The target, a fungal oxidoreductase of the short chain dehydrogenase/reductase family: MVRRQMIAAAQGGRIVLVASISGHRVNFPQPQVAYNVSKAAVLHMRSSLAAEWTRYGIRVNSISPGYMDTPLNEGEDLEAWRQVWAERNPMRRMGSPQELTGPVVFLCSDIGGSYVNGADIVVDGGGLVF

The starting design, an 84-residue minibinder: MIIYIYIDPEYDLLHPILYDPDTGEQQTVIIPNKKPVTRERFKSVVAFMIRLFPGAKPPVKAELRDSDDNLLDTLTAEEIKELN

Predicted starting complex, target first:
């Protein structure tokens, strides 16, 4: 049962979970098994909630960001990996956090997204398919 | 665990984050937010995050912050326990 607090928190029944391309495919060159498992669990949770909560008028979707240029991905220890990530991407760069906004707004839209439920939008510059 | 809730007024969104300071890992959820965040809504979103991630360590605090990272409100561990 969805509790009253969960329904109220959703404010009209639109939820976007933040997964990752790491929930879809193993990373290169860095090892990160625990992170990968946690993000695969988020993808499955999206699917489960989308099915179970539709009776409450709640749509549940996710985004799966690729490598984003954020403070969490900065630092000298990460610089070599950042270069590998950019070079292996079809668009030859990392994404920016602002590039996630459009997909999120779409997934939350009652006009554009009303029949979109249990979907994951990969926002990775094509990294997963390359 | 710490729960951070960031207000994004530009796109009418709320960004709740479940953060583990021991590992640095976090889980982010995004929901619409078209109204000012009252203390009641802040509590509701915290309870929602706890319910979504039932295997996580109990949160020791929650913080509501604006887009400039200013602290707007807090909940103690004791207050969080009262939500569940």
């Amino acid at each position: 049962m969805v509790r009253r607090q969960m329904i109220a928190a959703a404010q009209g029944g639109r939820i976007v979970l933040v997964a990752s391309i790491s929930g879809h495919r193993v990373n290169f060159p860095q090892p990160q098994v625990a992170y990968n498992v946690s993000k695969a669990a988020v993808l499955h949770m999206r699917s489960s909630l989308a099915a179970e909560w539709t009776r409450y008028g709640i749509r549940v979707n996710s985004i799966s960001p690729g490598y984003m240029d954020t403070p969490l991905n900065e630092g000298e220890d990460l610089e070599a990996w950042r270069q590998v990530w950019a070079e292996r991407n079809p668009m030859r760069r990392m994404g920016s956090p602002q590039e996630l906004t459009g997909p999120v707004v779409f997934l939350c839209s009652d006009i554009g997204g009303s029949y979109v439920n249990g979907a994951d939008i990969v926002v990775d510059g094509g990294g997963l398919v390359f | 665990m710490i729960i951070y809730i960031y207000i994004d007024p530009e796109y009418d969104l709320l960004h709740p984050i479940l953060y583990d300071p021991d590992t640095g890992e976090q889980q982010t959820v995004i929901i619409p937010n078209k109204k000012p965040v009252t203390r009641e809504r802040f509590k509701s979103v915290v309870a929602f995050m706890i319910r979504l991630f039932p295997g996580a360590k109990p949160p020791v605090k929650a913080e509501l912050r604006d887009s400039d990272d200013n602290l707007l409100d807090t909940l103690t561990a004791e207050e969080i326990k009262e939500l569940n």

The site combines a target strand running from Arg14 to Val18 with helical surfaces bearing Gln5, Met6, Ala9, Met45, Trp53, Thr101, Val104, Val105 and Cys108. The binder lays its third strand alongside the target strand and rests its first helix near Met6 and Ala9. All structures and outcomes here are model predictions, and none comes from an experiment.

## Variant 1: positions 28 and 44

Replacing threonine 28 with glutamate and serine 44 with asparagine improves predicted affinity. Glu28 keeps threonine's backbone hydrogen bond and packing with target Val18, while Asn44 gives up serine's faint contact with target Gln5 and Ala9. These contacts do not explain the gain. Both replacements enter the working design.

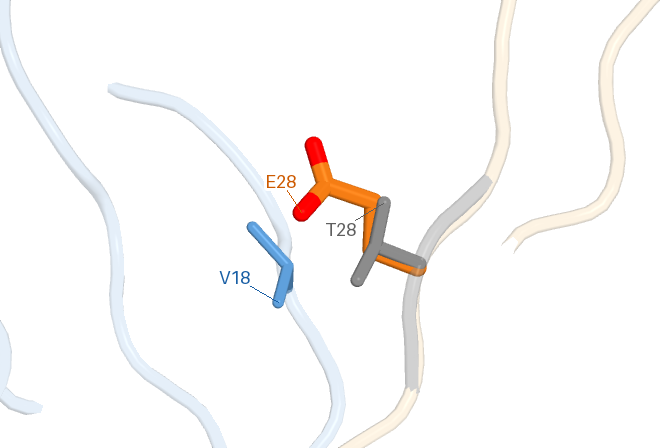
Threonine 28 to glutamate beside target Val18, with the old side chain gray, the new one orange and target residues blue. In every panel, a dashed line is a polar contact in that particular model; a bond that most other predictions lack is treated as absent in the text.

## Variant 2: position 51

Arginine 51 to aspartate yields a binder predicted to grip the target more firmly. The arginine packs on target Met6, whereas the aspartate lies against Val2. In the starting design, Arg51 also sits near target Arg3, so relief of charge repulsion is a plausible cause. Asp51 joins the working design.

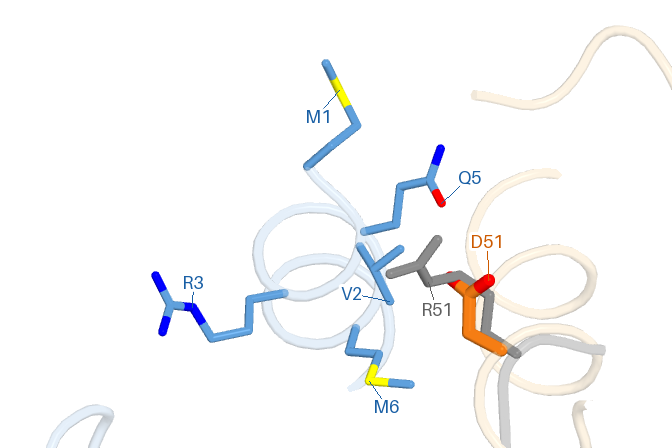
Arginine 51 to aspartate, with target Val2, Arg3 and Met6.

## Variant 3: along the third strand

With glutamate 28 to lysine, isoleucine 30 to leucine, isoleucine 31 to arginine and proline 32 to phenylalanine, modelled binding is far weaker. Lys28 retains its contacts, but Leu30 loses target Val18, and Arg31 trades packing on target Ile15 for a hydrogen bond to Ala9's backbone. Phe32 adds a backbone bond with target Arg14. Lost hydrophobic packing may matter, though no replacement is isolated. None is kept.

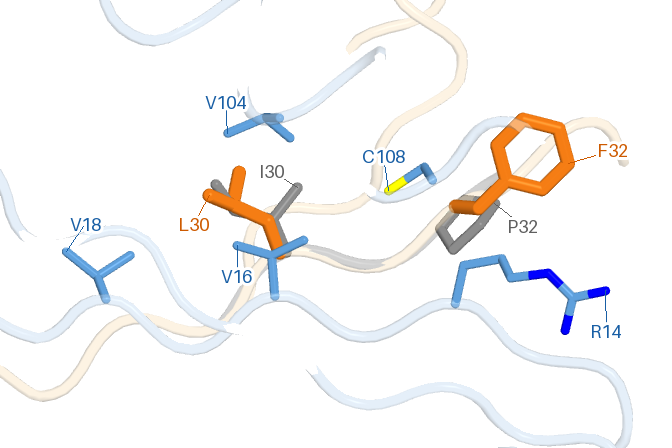
Isoleucine 30 to leucine and proline 32 to phenylalanine, with target Arg14, Val18, Val104 and Cys108.

## Variant 4: positions 26, 30, 44 and 84

Changing glutamine 26 to tyrosine, isoleucine 30 to threonine, asparagine 44 to threonine and asparagine 84 to tyrosine lowers predicted affinity. Both tyrosines only graze the target, and Thr44 settles against its Ala9. The smaller, more polar Thr30 no longer packs on target Val18, while binder Leu13 and Pro32 lose target Val104 and Cys108 respectively. This hydrophobic patch seems to loosen, and the set is dropped.

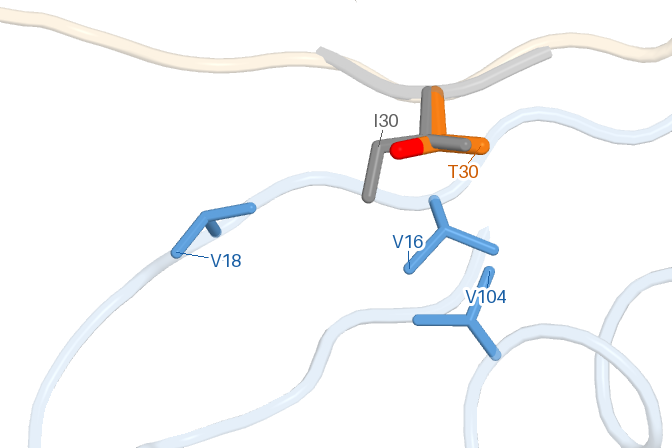
Isoleucine 30 to threonine, with target Val16, Val18 and Val104.

## Variant 5: position 52

Leucine 52 to phenylalanine gives a weaker predicted grip. Leucine, on the first helix, packs only on target Met45; the ring also reaches Leu17, Leu49 and Trp53. The extra contacts leave the loss unexplained, and show that touching more residues need not help. Leu52 stays.

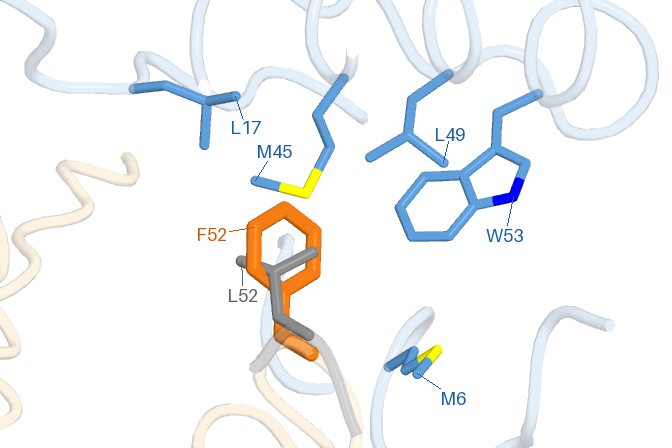
Leucine 52 to phenylalanine, with target Leu17, Met45, Leu49 and Trp53.

## Variant 6: positions 26 and 35

With glutamine 26 to glutamate and lysine 35 to arginine, the binder is expected to bind about as tightly. Position 26 only brushes target Lys39 either way, and loop position 35 makes no lasting contact. Both seem peripheral, and the working design is unchanged.

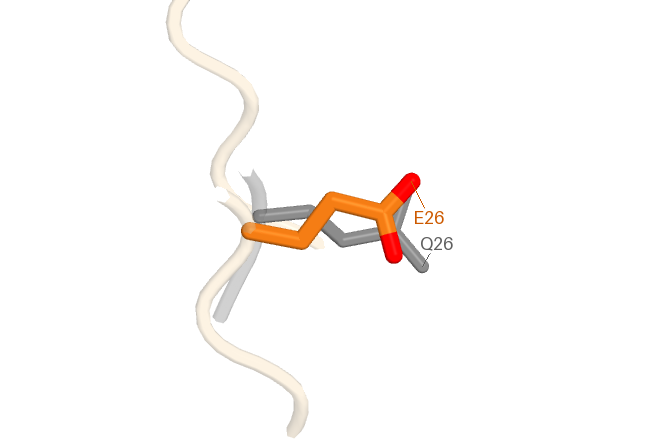
Glutamine 26 to glutamate, with no target residue near enough to draw.

## Variant 7: positions 11, 30, 44 and 52

Together, tyrosine 11 to glycine, isoleucine 30 to threonine, asparagine 44 to glutamine and leucine 52 to valine sharply reduce predicted affinity. No reliable binding arrangement emerges, so new contacts cannot be read. Three replacements shrink side chains that pack on the target: Tyr11 on Thr101 and Val105, Ile30 on Val18 and Val104, and Leu52 on Met45. Weakening several supports at once may be too much. The variant is discarded.

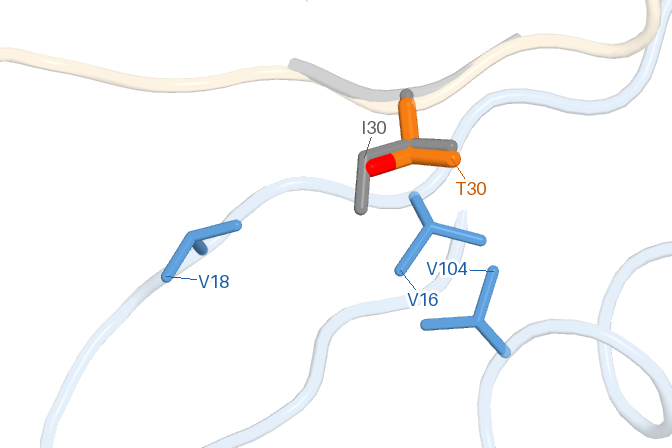
Isoleucine 30 to threonine, with target Val16, Val18 and Val104.

## Variant 8: position 47

Alanine 47 to serine leaves the predicted grip about the same. Serine sits more closely against target Gln5, and binder Arg41 and Asp51 pick up contacts with target Ala9 and Arg3, without evident benefit. Ala47 stays.

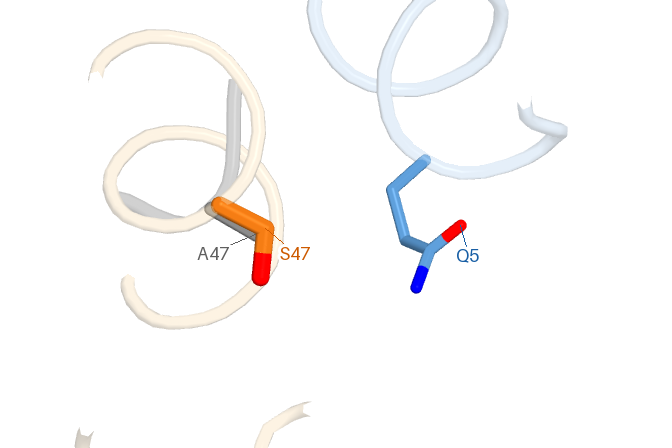
Alanine 47 to serine beside target Gln5.

## Variant 9: positions 41 and 52

With arginine 41 to histidine and leucine 52 to glutamate, modelled binding is weaker. Position 41 is only lightly engaged before and after. Glu52 exchanges packing on target Met45 for a salt bridge with Arg4, which may be poor compensation for bringing a charge near a hydrophobic surface. Neither is kept.

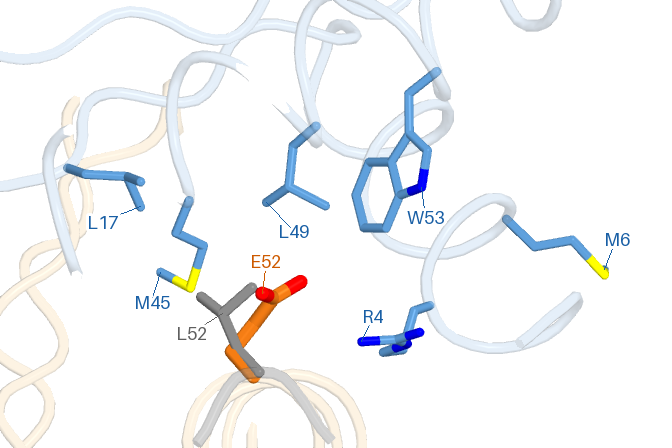
Leucine 52 to glutamate, with target Arg4, Met45, Leu49 and Trp53.

## Variant 10: position 13

Leucine 13 to alanine lowers predicted affinity. From the second strand, leucine reaches target Val104, while alanine makes no stable contact. Binder Ile30 also loses target Val18, and Pro32 loses Cys108, despite new hydrogen bonds elsewhere. Leu13 therefore seems to support the surrounding packing, and it stays.

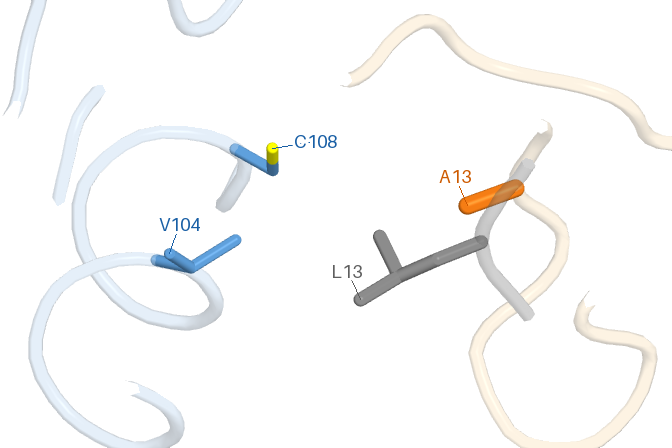
Leucine 13 to alanine, with target Val104 and Cys108.

## Variant 11: positions 30, 32, 51 and 52

Combining isoleucine 30 to tyrosine, proline 32 to methionine, aspartate 51 to leucine and leucine 52 to phenylalanine yields much the same predicted grip. Tyr30 preserves packing on both target Val18 and Val104. Met32 loses target Cys108 but bonds to Arg14's backbone, Leu51 moves from target Val2 to Met6, and Phe52 again spreads to target Leu49 and Trp53. Since Phe52 alone is unfavorable, the others may offset it. The working design stands.

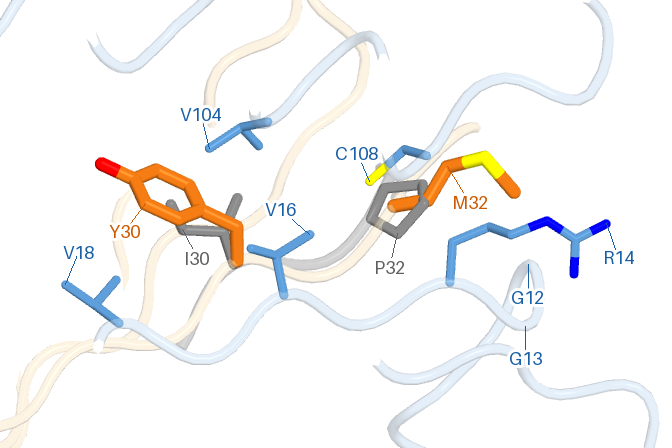
Isoleucine 30 to tyrosine and proline 32 to methionine, with target Arg14, Val18, Val104 and Cys108.

## Variant 12: position 28

With glutamate 28 to phenylalanine, the binder is predicted to bind less tightly. The backbone bond and packing with target Val18 persist, so the contacts offer no explanation. Glu28 stays, as the comparison favors it over the aromatic ring.

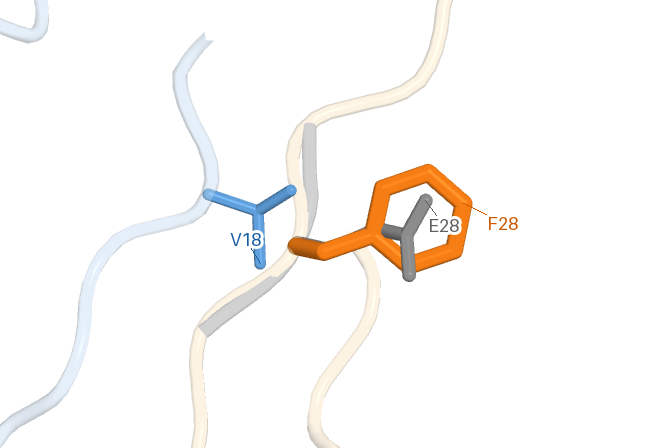
Glutamate 28 to phenylalanine beside target Val18.

## Variant 13: positions 32, 49, 74 and 84

Changing proline 32 to serine, methionine 49 to isoleucine, threonine 74 to proline and asparagine 84 to glutamine leaves predicted affinity roughly unaltered. Positions 49 and 74 remain unengaged. Ser32 loses target Cys108 but hydrogen bonds to Arg14's backbone, and Gln84 bonds to target Arg3. Binder Leu13 and Ile31 lose their packing, perhaps cancelling those gains. None is carried forward.

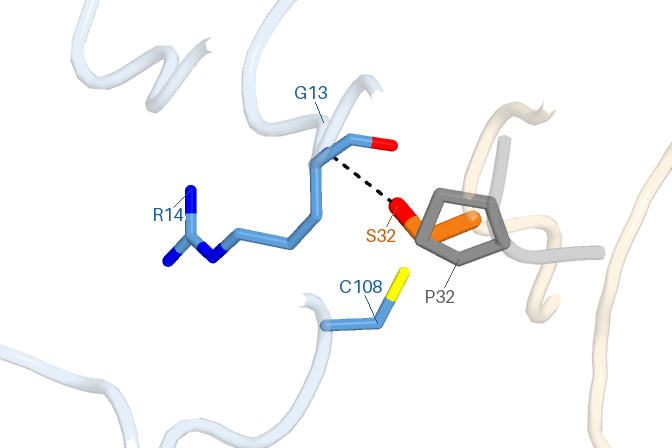
Proline 32 to serine, with target Arg14 and Cys108.

## Variant 14: positions 16, 26, 32 and 45

Proline 16 to valine, glutamine 26 to glutamate, proline 32 to glycine and valine 45 to isoleucine yield a firmer predicted grip. The binder's Val16 makes no lasting contact, while Glu26 and Ile45 skim target Lys39 and Ala9. Gly32 trades proline's packing on target Arg14 and Cys108 for a backbone bond with Arg14. Binder Leu13 now reaches Cys108 and Gln27 bonds to target Val18, although Ile31 loses target Ile15.

Proline lacks a backbone NH, so removing it may extend the strand pairing. Yet phenylalanine, methionine and serine make that bond too without an overall gain, so it cannot take sole credit. All four replacements enter the working design.

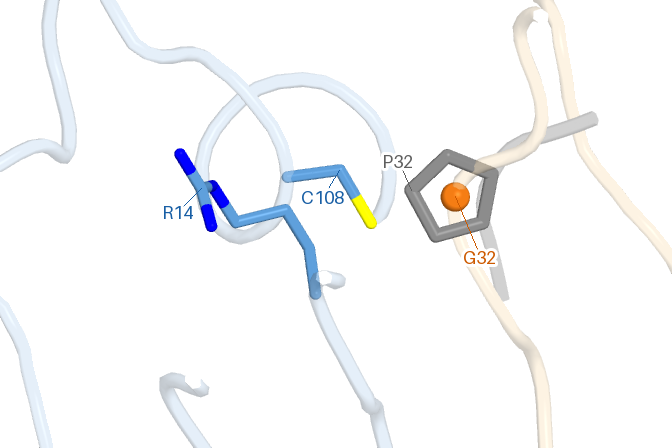
Proline 32 to glycine, with target Arg14 and Cys108.

## Variant 15: position 29

With valine 29 to tyrosine, modelled binding is far weaker. Both side chains pack on target Leu17, and binder Leu52 gains contacts with target Leu49 and Trp53. No lost contact accounts for the drop; the ring may be too bulky for the middle of the paired strand. Val29 stays.

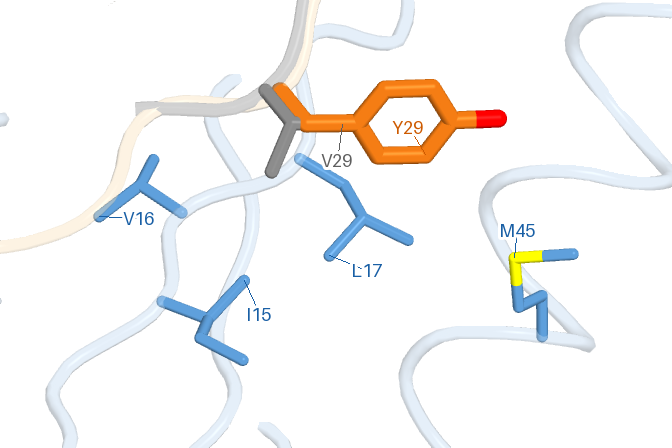
Valine 29 to tyrosine, with target Ile15, Leu17 and Met45.

## Variant 16: position 47

Alanine 47 to glutamine leaves predicted affinity about unchanged. Both rest against target Gln5. As with serine, this helix position seems to accept a polar side chain without profiting from it, and alanine is retained.

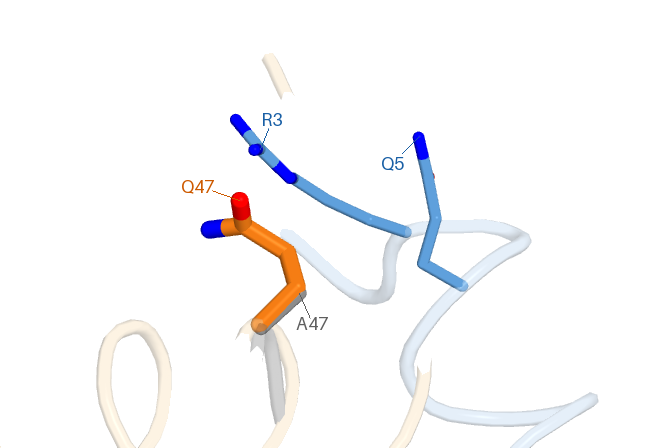
Alanine 47 to glutamine, with target Arg3 and Gln5.

## Variant 17: positions 31 and 52

Isoleucine 31 to proline and leucine 52 to glutamine give a far weaker predicted grip. Position 31 touches the target only lightly either way, but proline may distort the strand. Polar Gln52 merely grazes target Met45, where leucine packs. The binder shifts, and its Phe48 and Asp51 lose target Met6. Either replacement could be responsible, and neither is kept.

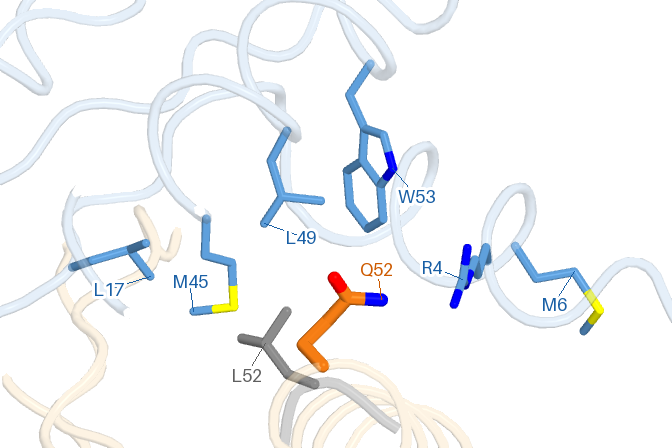
Leucine 52 to glutamine, with target Met6, Met45, Leu49 and Trp53.

## Variant 18: positions 13, 44, 51 and 53

With leucine 13 to isoleucine, asparagine 44 to histidine, aspartate 51 to serine and phenylalanine 53 to leucine, the binder is expected to bind less tightly. His44 moves from target Ala9 to Ala8. Ile13 loosens on target Val104 and Cys108, Ser51 loosens on target Met6, and Leu53 loses target Met45. These losses plausibly add up, and the set is dropped.

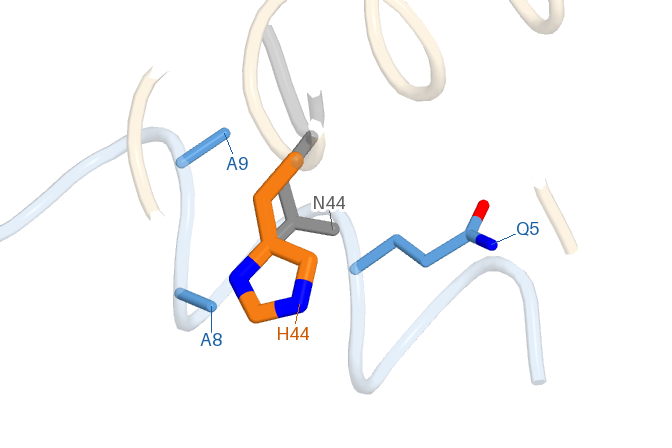
Asparagine 44 to histidine, with target Gln5, Ala8 and Ala9.

## Variant 19: positions 11, 29, 44 and 83

Changing tyrosine 11 to threonine, valine 29 to tryptophan, asparagine 44 to threonine and leucine 83 to phenylalanine sharply lowers predicted affinity. Both threonines keep their predecessors' contacts, and position 83 remains unengaged. Trp29 reaches beyond target Leu17 to Ile15, Met45, Leu49 and Trp53, but binder Gln27 loses its hydrogen bonds and Leu13 loses target Val104. Crowding at position 29 would fit the tyrosine result, though it is not isolated here. None is kept.

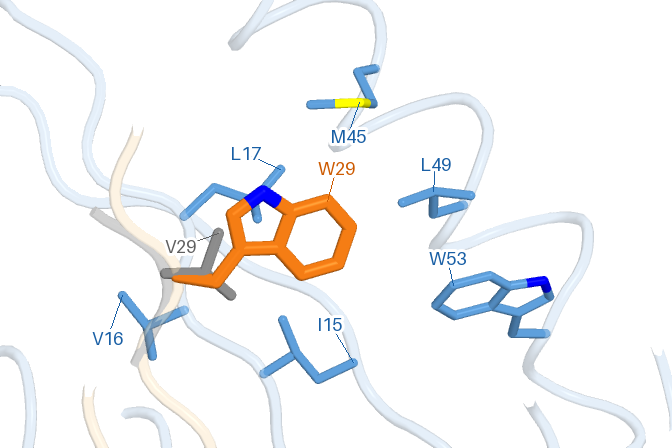
Valine 29 to tryptophan, with target Ile15, Leu17, Met45, Leu49 and Trp53.

## The final design

The best design is variant 14, which carries Val16, Glu26, Glu28, Gly32, Asn44, Ile45 and Asp51. It is predicted to bind far better than the start, with a confidently modelled interface.

Its sequence: MIIYIYIDPEYDLLHVILYDPDTGEEQEVIIGNKKPVTRERFKNIVAFMIDLFPGAKPPVKAELRDSDDNLLDTLTAEEIKELN

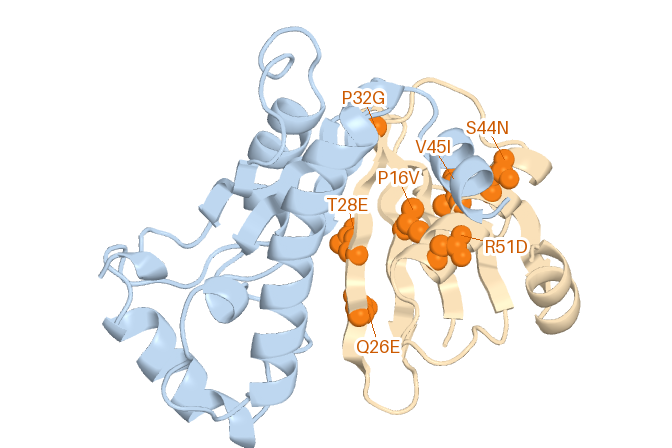
The final complex, with the target pale blue, the binder pale orange and side chains that differ from the start as orange spheres.

## What this target wants

The predictions favor a binder strand whose positions 28, 30 and 32 pair through the backbone with target Val18, Val16 and Arg14, supported by Gln27 bonding to target Val18 and Lys39. They prefer glutamate to phenylalanine at 28, compact valine at 29, and a side chain at 30 that spans target Val18 and Val104. Glycine at 32 is favored only as part of a group.

Around the strand, the favored design keeps hydrophobic packing: Tyr11 on target Thr101 and Val105, Leu13 on Val104 and Cys108, Phe48 on Met6, Ala9, Ile15 and Trp53, and Leu52 and Phe53 on Met45. Phe48 is never varied, so its role rests on contacts alone. Aspartate is preferred to arginine at 51, while position 47 tolerates alanine, serine or glutamine.

The predictions argue against large rings at 29, shortening Leu13 and introducing phenylalanine alone at 52. Less certainly, because they appear only in combinations, they disfavor threonine at 30, proline at 31 and polar side chains at 52.